Fitting a helical minibinder to a Tudor domain

The site offered by this hypervirulence-associated Tudor domain-containing protein from Pseudomonadota is chemically mixed. A tryptophan and a leucine lie on its strands alongside a glutamate, while the neighbouring loops carry both acidic and basic side chains and exposed backbone. A binder has to cover the greasy parts without burying polar groups that then lack a partner. Ours is an 88-residue helical minibinder that meets the site mainly with its fourth and fifth helices.

Target sequence: MNRRPNPQKEVDAWNARVKVGDTVQYEEVQGVTEAQTFKTKTEAEVLSGHTAVVWLEGKRGCVAVSHCKLVAA

Starting binder: SPREILRNYFRKNIAGLTSINQIIEFFKEFKRQIAGEPPPGVLPVVRALPLEEVIMLGLNVISELAAELFPKEYDKKEREIVKKMMAQ

The predicted pose of the binder on its target:
Amino acid sequence: MNRRPNPQKEVDAWNARVKVGDTVQYEEVQGVTEAQTFKTKTEAEVLSGHTAVVWLEGKRGCVAVSHCKLVAA
Amino acid sequence: SPREILRNYFRKNIAGLTSINQIIEFFKEFKRQIAGEPPPGVLPVVRALPLEEVIMLGLNVISELAAELFPKEYDKKEREIVKKMMAQ
């Protein structure tokens, strides 16, 4: 399967609904690893022209927004 | 687990490196290798996950190791370091 989202469209959609400081659940391996909870540190951005990513408080590196789900306040 | 396989592989291969720039170049080479002929030590991970997921998982693991080895420099320039690792 090779359907990939347009990363800029992913960034725009994420930034429209998630504010910096919001709480997300992150799965390191989608559908497999236990979800971990973080607050977002930044808005999403396109990384290296390929991946919509976001930076999380207390986590090294950045993560794909596709692995994150906003936790309703 | 895929994370532990990558962590063990990275730790072994970066143990002798003396700068964050060397770790950056190692990770860039790792990305090229798994897109072509993956190192045997990471083959189980490459077979189990899509390439893009191996790269992002690897980024997380190598970022943790870089921060352990060079905490002051990493903390100062994290976004720049990560962007360089993912370049090309």

All the structures here, and the verdicts on binding drawn from them, are computed rather than measured. Each mutant is compared with the parent, meaning the best design so far, and mutations are always in the binder.

At the outset, binder helix 4 runs past the target's Y26, E28, R60, C62 and H67. Helix 5 lays E78, R79 and V82 against the target's W55 and reaches its L47 with M86.

The mutant R3Y/E64Y/A67Q is predicted to be harmful. In helix 1, the binder's R3 gives up a salt bridge to target E28, and the tyrosine merely rests against that glutamate. On helix 4, Y64 lies along target K59 and R60, while Q67 keeps the alanine's contact with R60. Losing the charge pair may outweigh the added surface, though the three mutations cannot be separated.

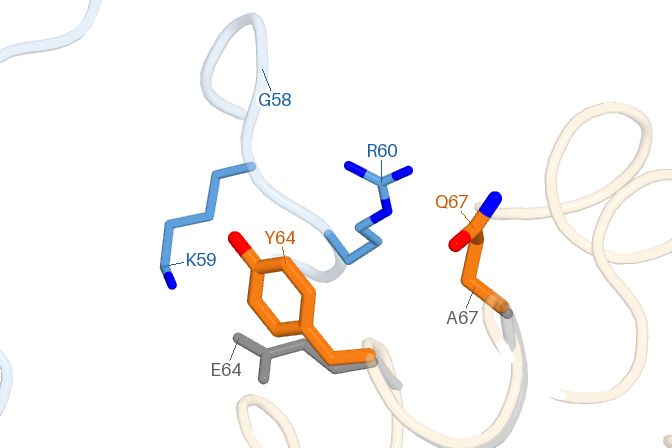
E64Y and A67Q beside target G58, K59 and R60, with old side chains in gray, new ones in orange and the target in blue. Throughout, dashed lines are the polar contacts of just the one model drawn; the text goes by what most predictions agree on, which may be fewer bonds.

With N60E/R79K/V82L, the prediction is very harmful. No reliable bound arrangement emerges, so there are no new contacts to read. In the parent, binder N60 hydrogen bonds to target Y26 from helix 4. A glutamate there would bring negative charge near target E28, which is a plausible difficulty, but the two mutations over target W55 could also contribute.

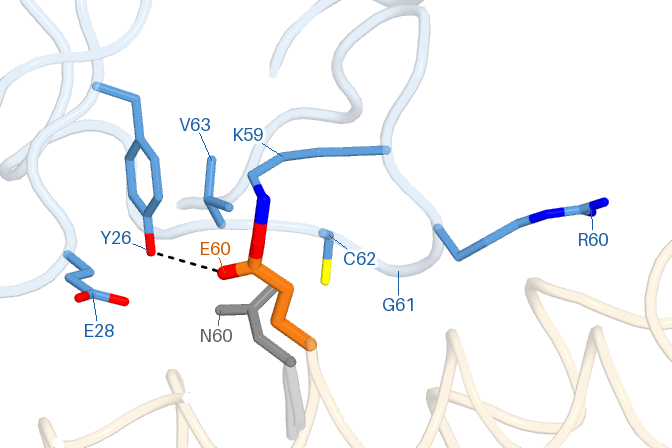
N60E amid target Y26, E28 and the stretch from K59 to V63.

R79K alone is predicted to be harmless. The lysine still lies against target W55, although the arginine's salt bridge to target E45 is absent. That bridge seems dispensable, and this mutation by itself does not account for the previous result. The parent stays as it is.

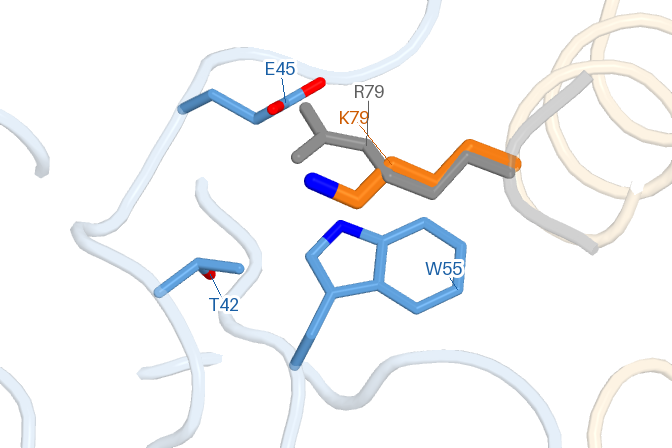
R79K with target T42, E45 and W55.

E53R/K83L comes out as harmful in the prediction. On helix 4, R53 keeps the glutamate's contact with target H67 and adds a hydrogen bond to it. On helix 5, L83 abandons a salt bridge to target E45 and only grazes target L47. Both mutations remove a favourable feature or alter the charge, so the cost could lie with either.

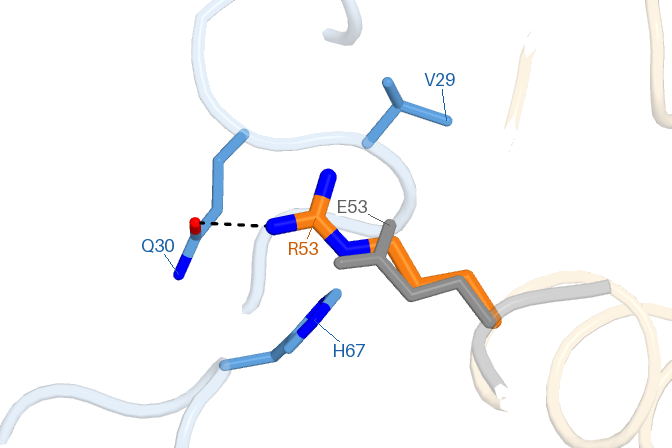
E53R near target V29, Q30 and H67.

E64D/R79N/V82I is also predicted to be harmful. The shorter D64 hardly reaches target R60, and N79 stays on target W55 without bridging to E45. I82 extends the valine's contact from target W55 to L47 and G61. Meanwhile, target R60 loses its contact with binder S63 and its salt bridge with D75, and meets Y74 instead. Those losses may mask any benefit from the wider hydrophobic contact.

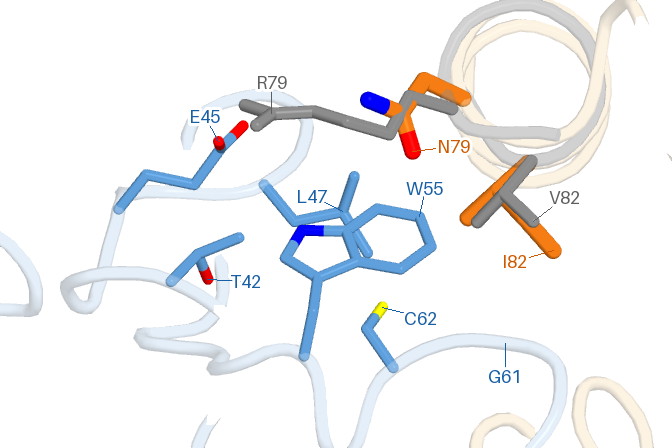
V82I and R79N with target E45, L47, W55, G61 and C62.

For D75W/K83W, the predicted effect is harmful. Both helix 5 positions trade a salt bridge for an aromatic contact: W75 leans on target R60, and W83 turns from target E45 to L47. The rings find something to touch, but apparently not enough to pay for their bulk or for the charges they replace.

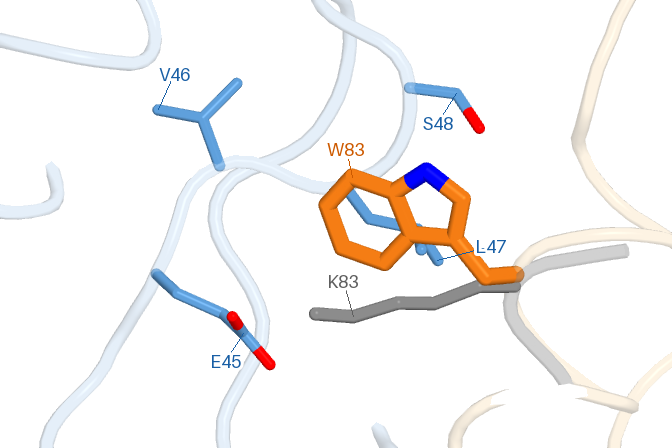
K83W alongside target E45, V46, L47 and S48.

L57F/E64T/R79Y is predicted to be strongly harmful. F57 sits against target E28 on helix 4 much as the leucine does, and T64 all but loses target R60. Y79 contacts target W55 and E45, replacing the salt bridge to the latter with a hydrogen bond. These modest shifts do not explain so large a drop.

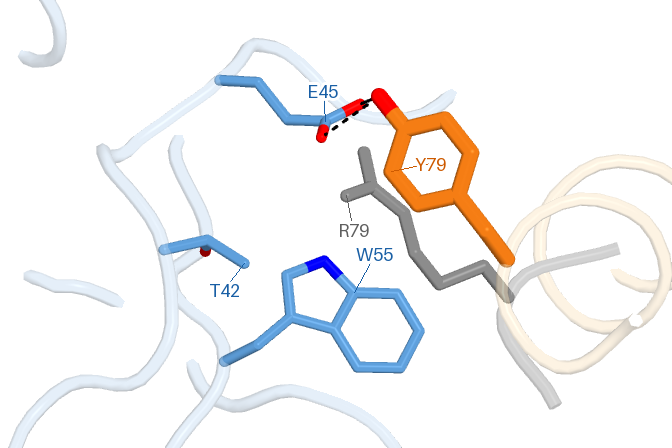
R79Y next to target T42, E45 and W55.

The prediction for R3N/L57F/E78P is likewise very harmful. Binder N3 holds target E28 by a hydrogen bond in place of a salt bridge, and F57 spreads onto target V29. P78 still touches target W55 but loses the glutamate's salt bridge to K41 and hydrogen bond to the G61 backbone. Proline also lacks the amide hydrogen a helix uses, so it may distort helix 5. Contacts shift elsewhere too, with binder E64 pairing with target K59 and binder K83 releasing target E45.

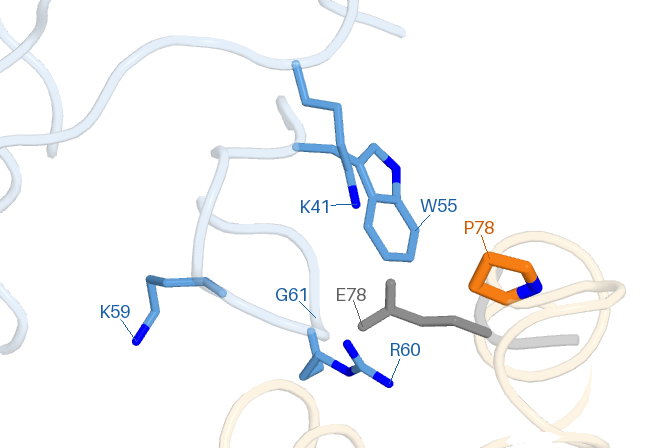
E78P with target K41, W55, K59, R60 and G61.

S63Q/D75Y is predicted to be markedly harmful. Q63, on helix 4, leaves target R60 to hydrogen bond with the G61 backbone. Y75 lies against that arginine and hydrogen bonds to it where the aspartate makes a salt bridge, and binder E64 loses touch with it. Two larger side chains may crowd this target loop, however attractive their hydrogen bonds look.

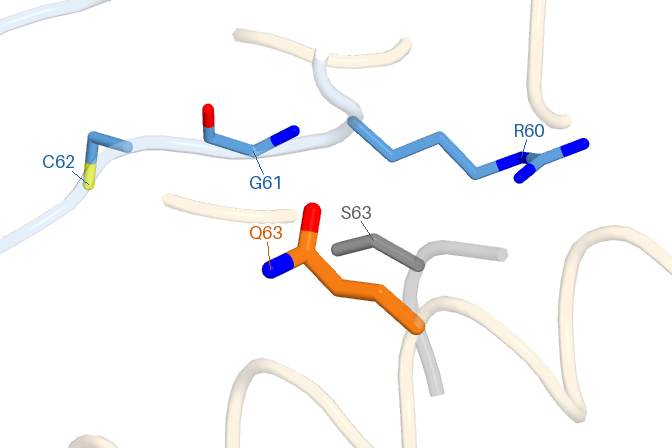
S63Q by target R60, G61 and C62.

D75T, by itself, is harmless according to the prediction, and the parent is retained. Threonine scarcely contacts target R60, so the salt bridge goes at no evident cost. This suggests that the trouble with the tryptophan and tyrosine mutants lies in their bulk or their accompanying mutations, more than in the missing charge.

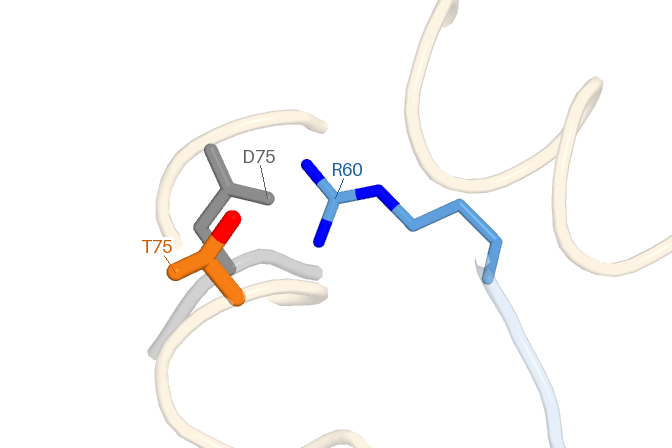
D75T and target R60.

I55E/Q88D is predicted to be helpful, and it becomes the parent. At the binder's C-terminus, Q88 has no settled partner, whereas D88 hydrogen bonds to target H50. Position 55, on helix 4, makes no consistent contact as either residue. The new bond is the visible gain, but the added negative charge could also suit the target's basic N-terminus, and neither mutation is tested alone.

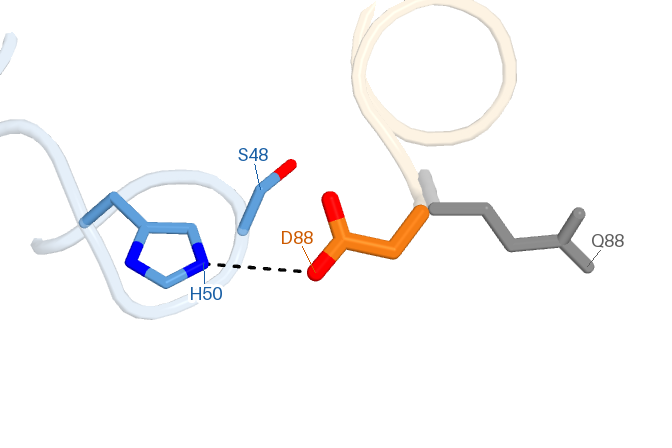
Q88D near target S48 and H50.

L51E is predicted to be harmless and is not taken into the parent here. Neither leucine nor glutamate at this helix 4 position has a lasting contact with the target, which fits the lack of effect.

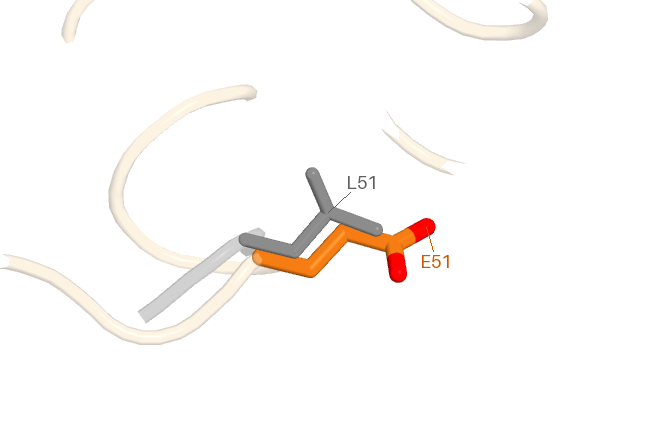
L51E, with no target residue close enough to draw.

In L57F/E64D we have a mutant predicted to be harmful. F57 again occupies the leucine's place against target E28, and D64 again falls almost out of reach of target R60. The phenylalanine finds no new partner and the aspartate gives up contact, so neither offers an obvious gain, though their shares of the loss are unknown.

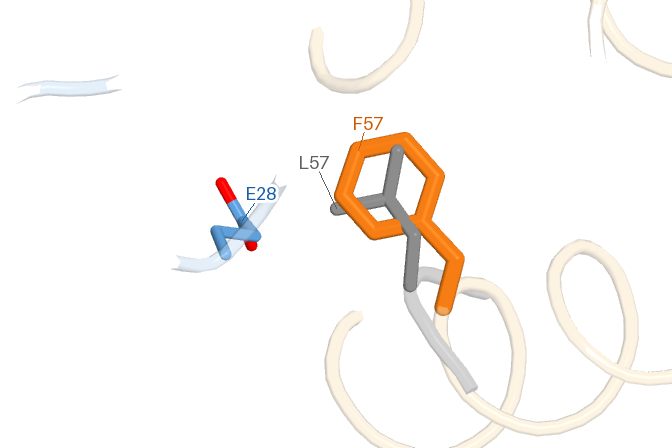
L57F against target E28.

L57N/N60W is predicted to be severely harmful, and the model can no longer place the binder with confidence. In this parent, binder N60 lightly brushes target Y26, E28 and the run from K59 to V63. Such an enclosed spot probably has little room for tryptophan. The asparagine at 57 also removes the leucine that covers target E28.

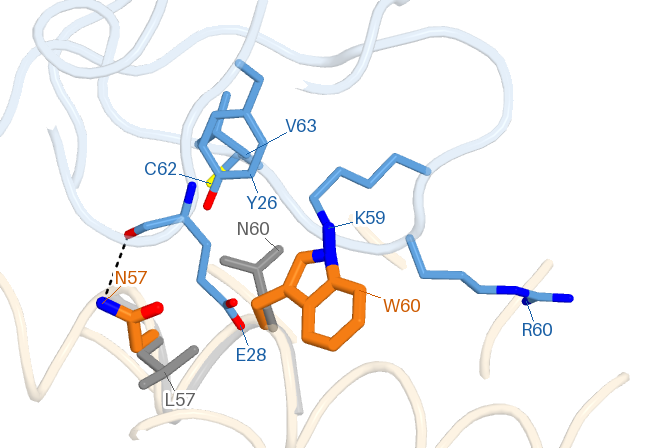
N60W and L57N with target Y26, E28, K59, R60, C62 and V63.

E78Q/V82L/K83G, all on helix 5, is very harmful by prediction. Q78 keeps the hydrogen bond to the target's G61 backbone and makes one to W55, but cannot form the salt bridge to K41. L82 reaches target G61 and C62 as well as W55. G83 loses the bridge to target E45, leaving a backbone hydrogen bond to S48. Glycine may loosen the helix, and binder S63 and E64 also come away from target R60, so there are several possible causes.

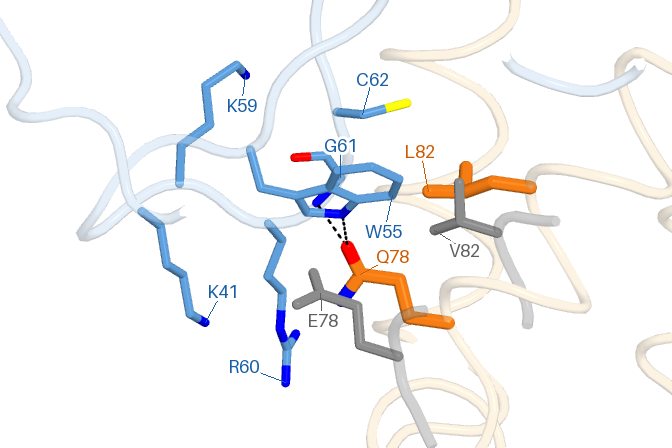
E78Q and V82L with target K41, W55, R60, G61 and C62.

The single mutation E64F is predicted to be harmful. The glutamate lies against target R60, but the phenylalanine finds no stable partner, and binder S63 loses its contact with R60 too. A long acidic side chain probably suits the neighbourhood of target K59 and R60 better than a ring, which would agree with the earlier tyrosine, aspartate and threonine mutants.

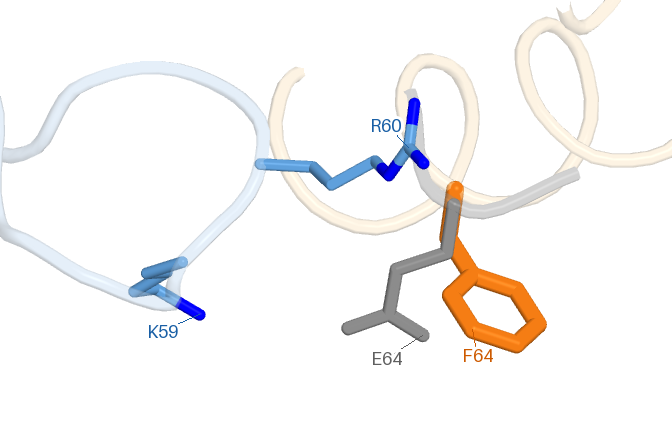
E64F beside target K59 and R60.

L51E/M56L/R79K is predicted to be helpful and takes over as the parent. On helix 4, L56 contacts target A64, where the methionine lies on C62 and V63. E51 still has no regular partner, and K79 stays on target W55 without the E45 bridge. Binder E53 and N60 gain hydrogen bonds to target H67 and E28 respectively, while binder E64 leaves target R60. Since L51E and R79K are each neutral alone, M56L may be reseating the helix, but the benefit could require the combination.

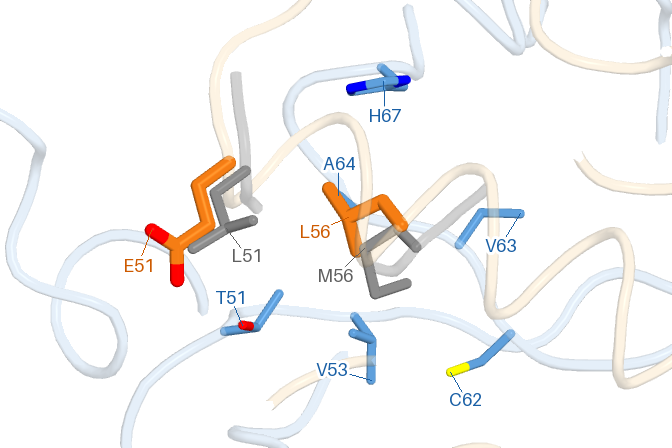
M56L and L51E, with target T51, V53, C62, V63, A64 and H67.

For L56A/N60E/K79Q the predicted effect is extremely harmful, and no dependable complex is found. The mutant trims the leucine that meets target A64, swaps out the lysine on target W55, and replaces an asparagine now hydrogen bonded to target E28 and K59. Both mutants containing N60E lose a defined binding mode, which is consistent with repulsion from target E28 without proving it.

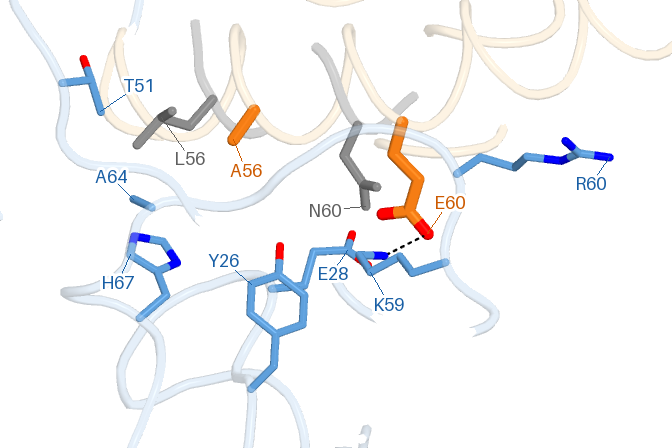
N60E and L56A with target Y26, E28, T51, K59, R60 and A64.

V82I on its own is predicted to be helpful and is carried forward. The valine touches target W55, while the isoleucine also reaches L47 and G61. Its extra carbon seems to fill the space between them, and its shape may matter, since the leucine mutants fare badly, albeit with other mutations present. Farther off, binder E51 meets target M1 and binder E55 forms a salt bridge with target R3. The gain comes despite binder K31 approaching that same arginine and binder K83 losing its bridge to target E45.

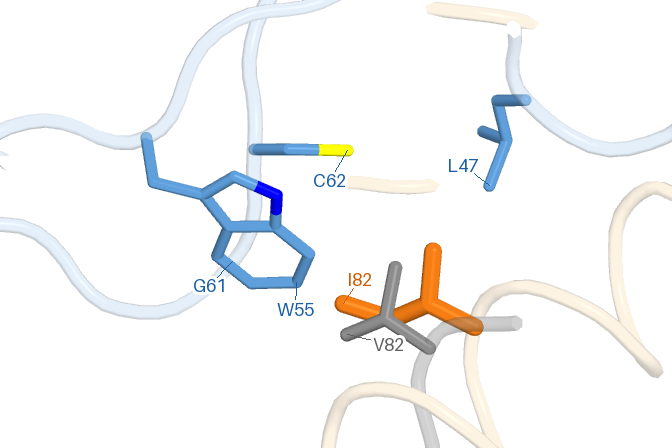
V82I among target L47, W55, G61 and C62.

The best design overall is therefore the starting binder with L51E/I55E/M56L/R79K/V82I/Q88D. It is predicted to bind far better than the start, and its interface is modelled with confidence.

Final binder: SPREILRNYFRKNIAGLTSINQIIEFFKEFKRQIAGEPPPGVLPVVRALPEEEVELLGLNVISELAAELFPKEYDKKEKEIIKKMMAD

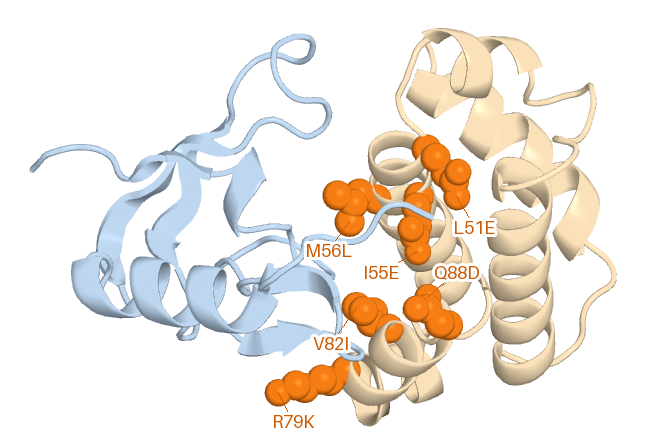
The whole final complex, with the target in pale blue, the binder in pale orange and side chains that differ from the start as orange spheres.

On helix 5, the predictions favor close aliphatic contact with the target's L47 and W55. Isoleucine at binder position 82 is the one gain traced to a single mutation, and M86 continues that surface onto target L47 and H50. Position 79 accepts arginine or lysine, whose long chains lie across target W55, and in the final model the lysine also bridges to target E45. Binder E78 is best kept for its contact with the tryptophan and its hydrogen bond to the G61 backbone. K83 is best kept too, although its salt bridge is not essential.

On helix 4, they favor a compact, neutral hydrogen-bonding residue at 60, where asparagine engages target Y26 and E28. Leucine at 57 covers target E28 and V29, and E53 hydrogen bonds to target H67. Leucine at 56 belongs to a helpful combination, although it has no steady contact in the final model. Glutamate is preferred at 64, even though its contact with target R60 does not persist. Around the rim, binder R3 pairs with target E28, while the acidic residues at 51, 55 and 88 end up at the target's N-terminus, the latter two bridging to its R3.

The predictions discourage acid or bulk at 60, bulky replacements around the target's R60 loop, and proline or glycine in helix 5, with the caution that most of this evidence comes from combined mutations. Every mutant that introduces an aromatic ring is predicted to bind less well. Small adjustments of shape and well-placed acidic residues at the edge serve this target better in the models than simply adding surface.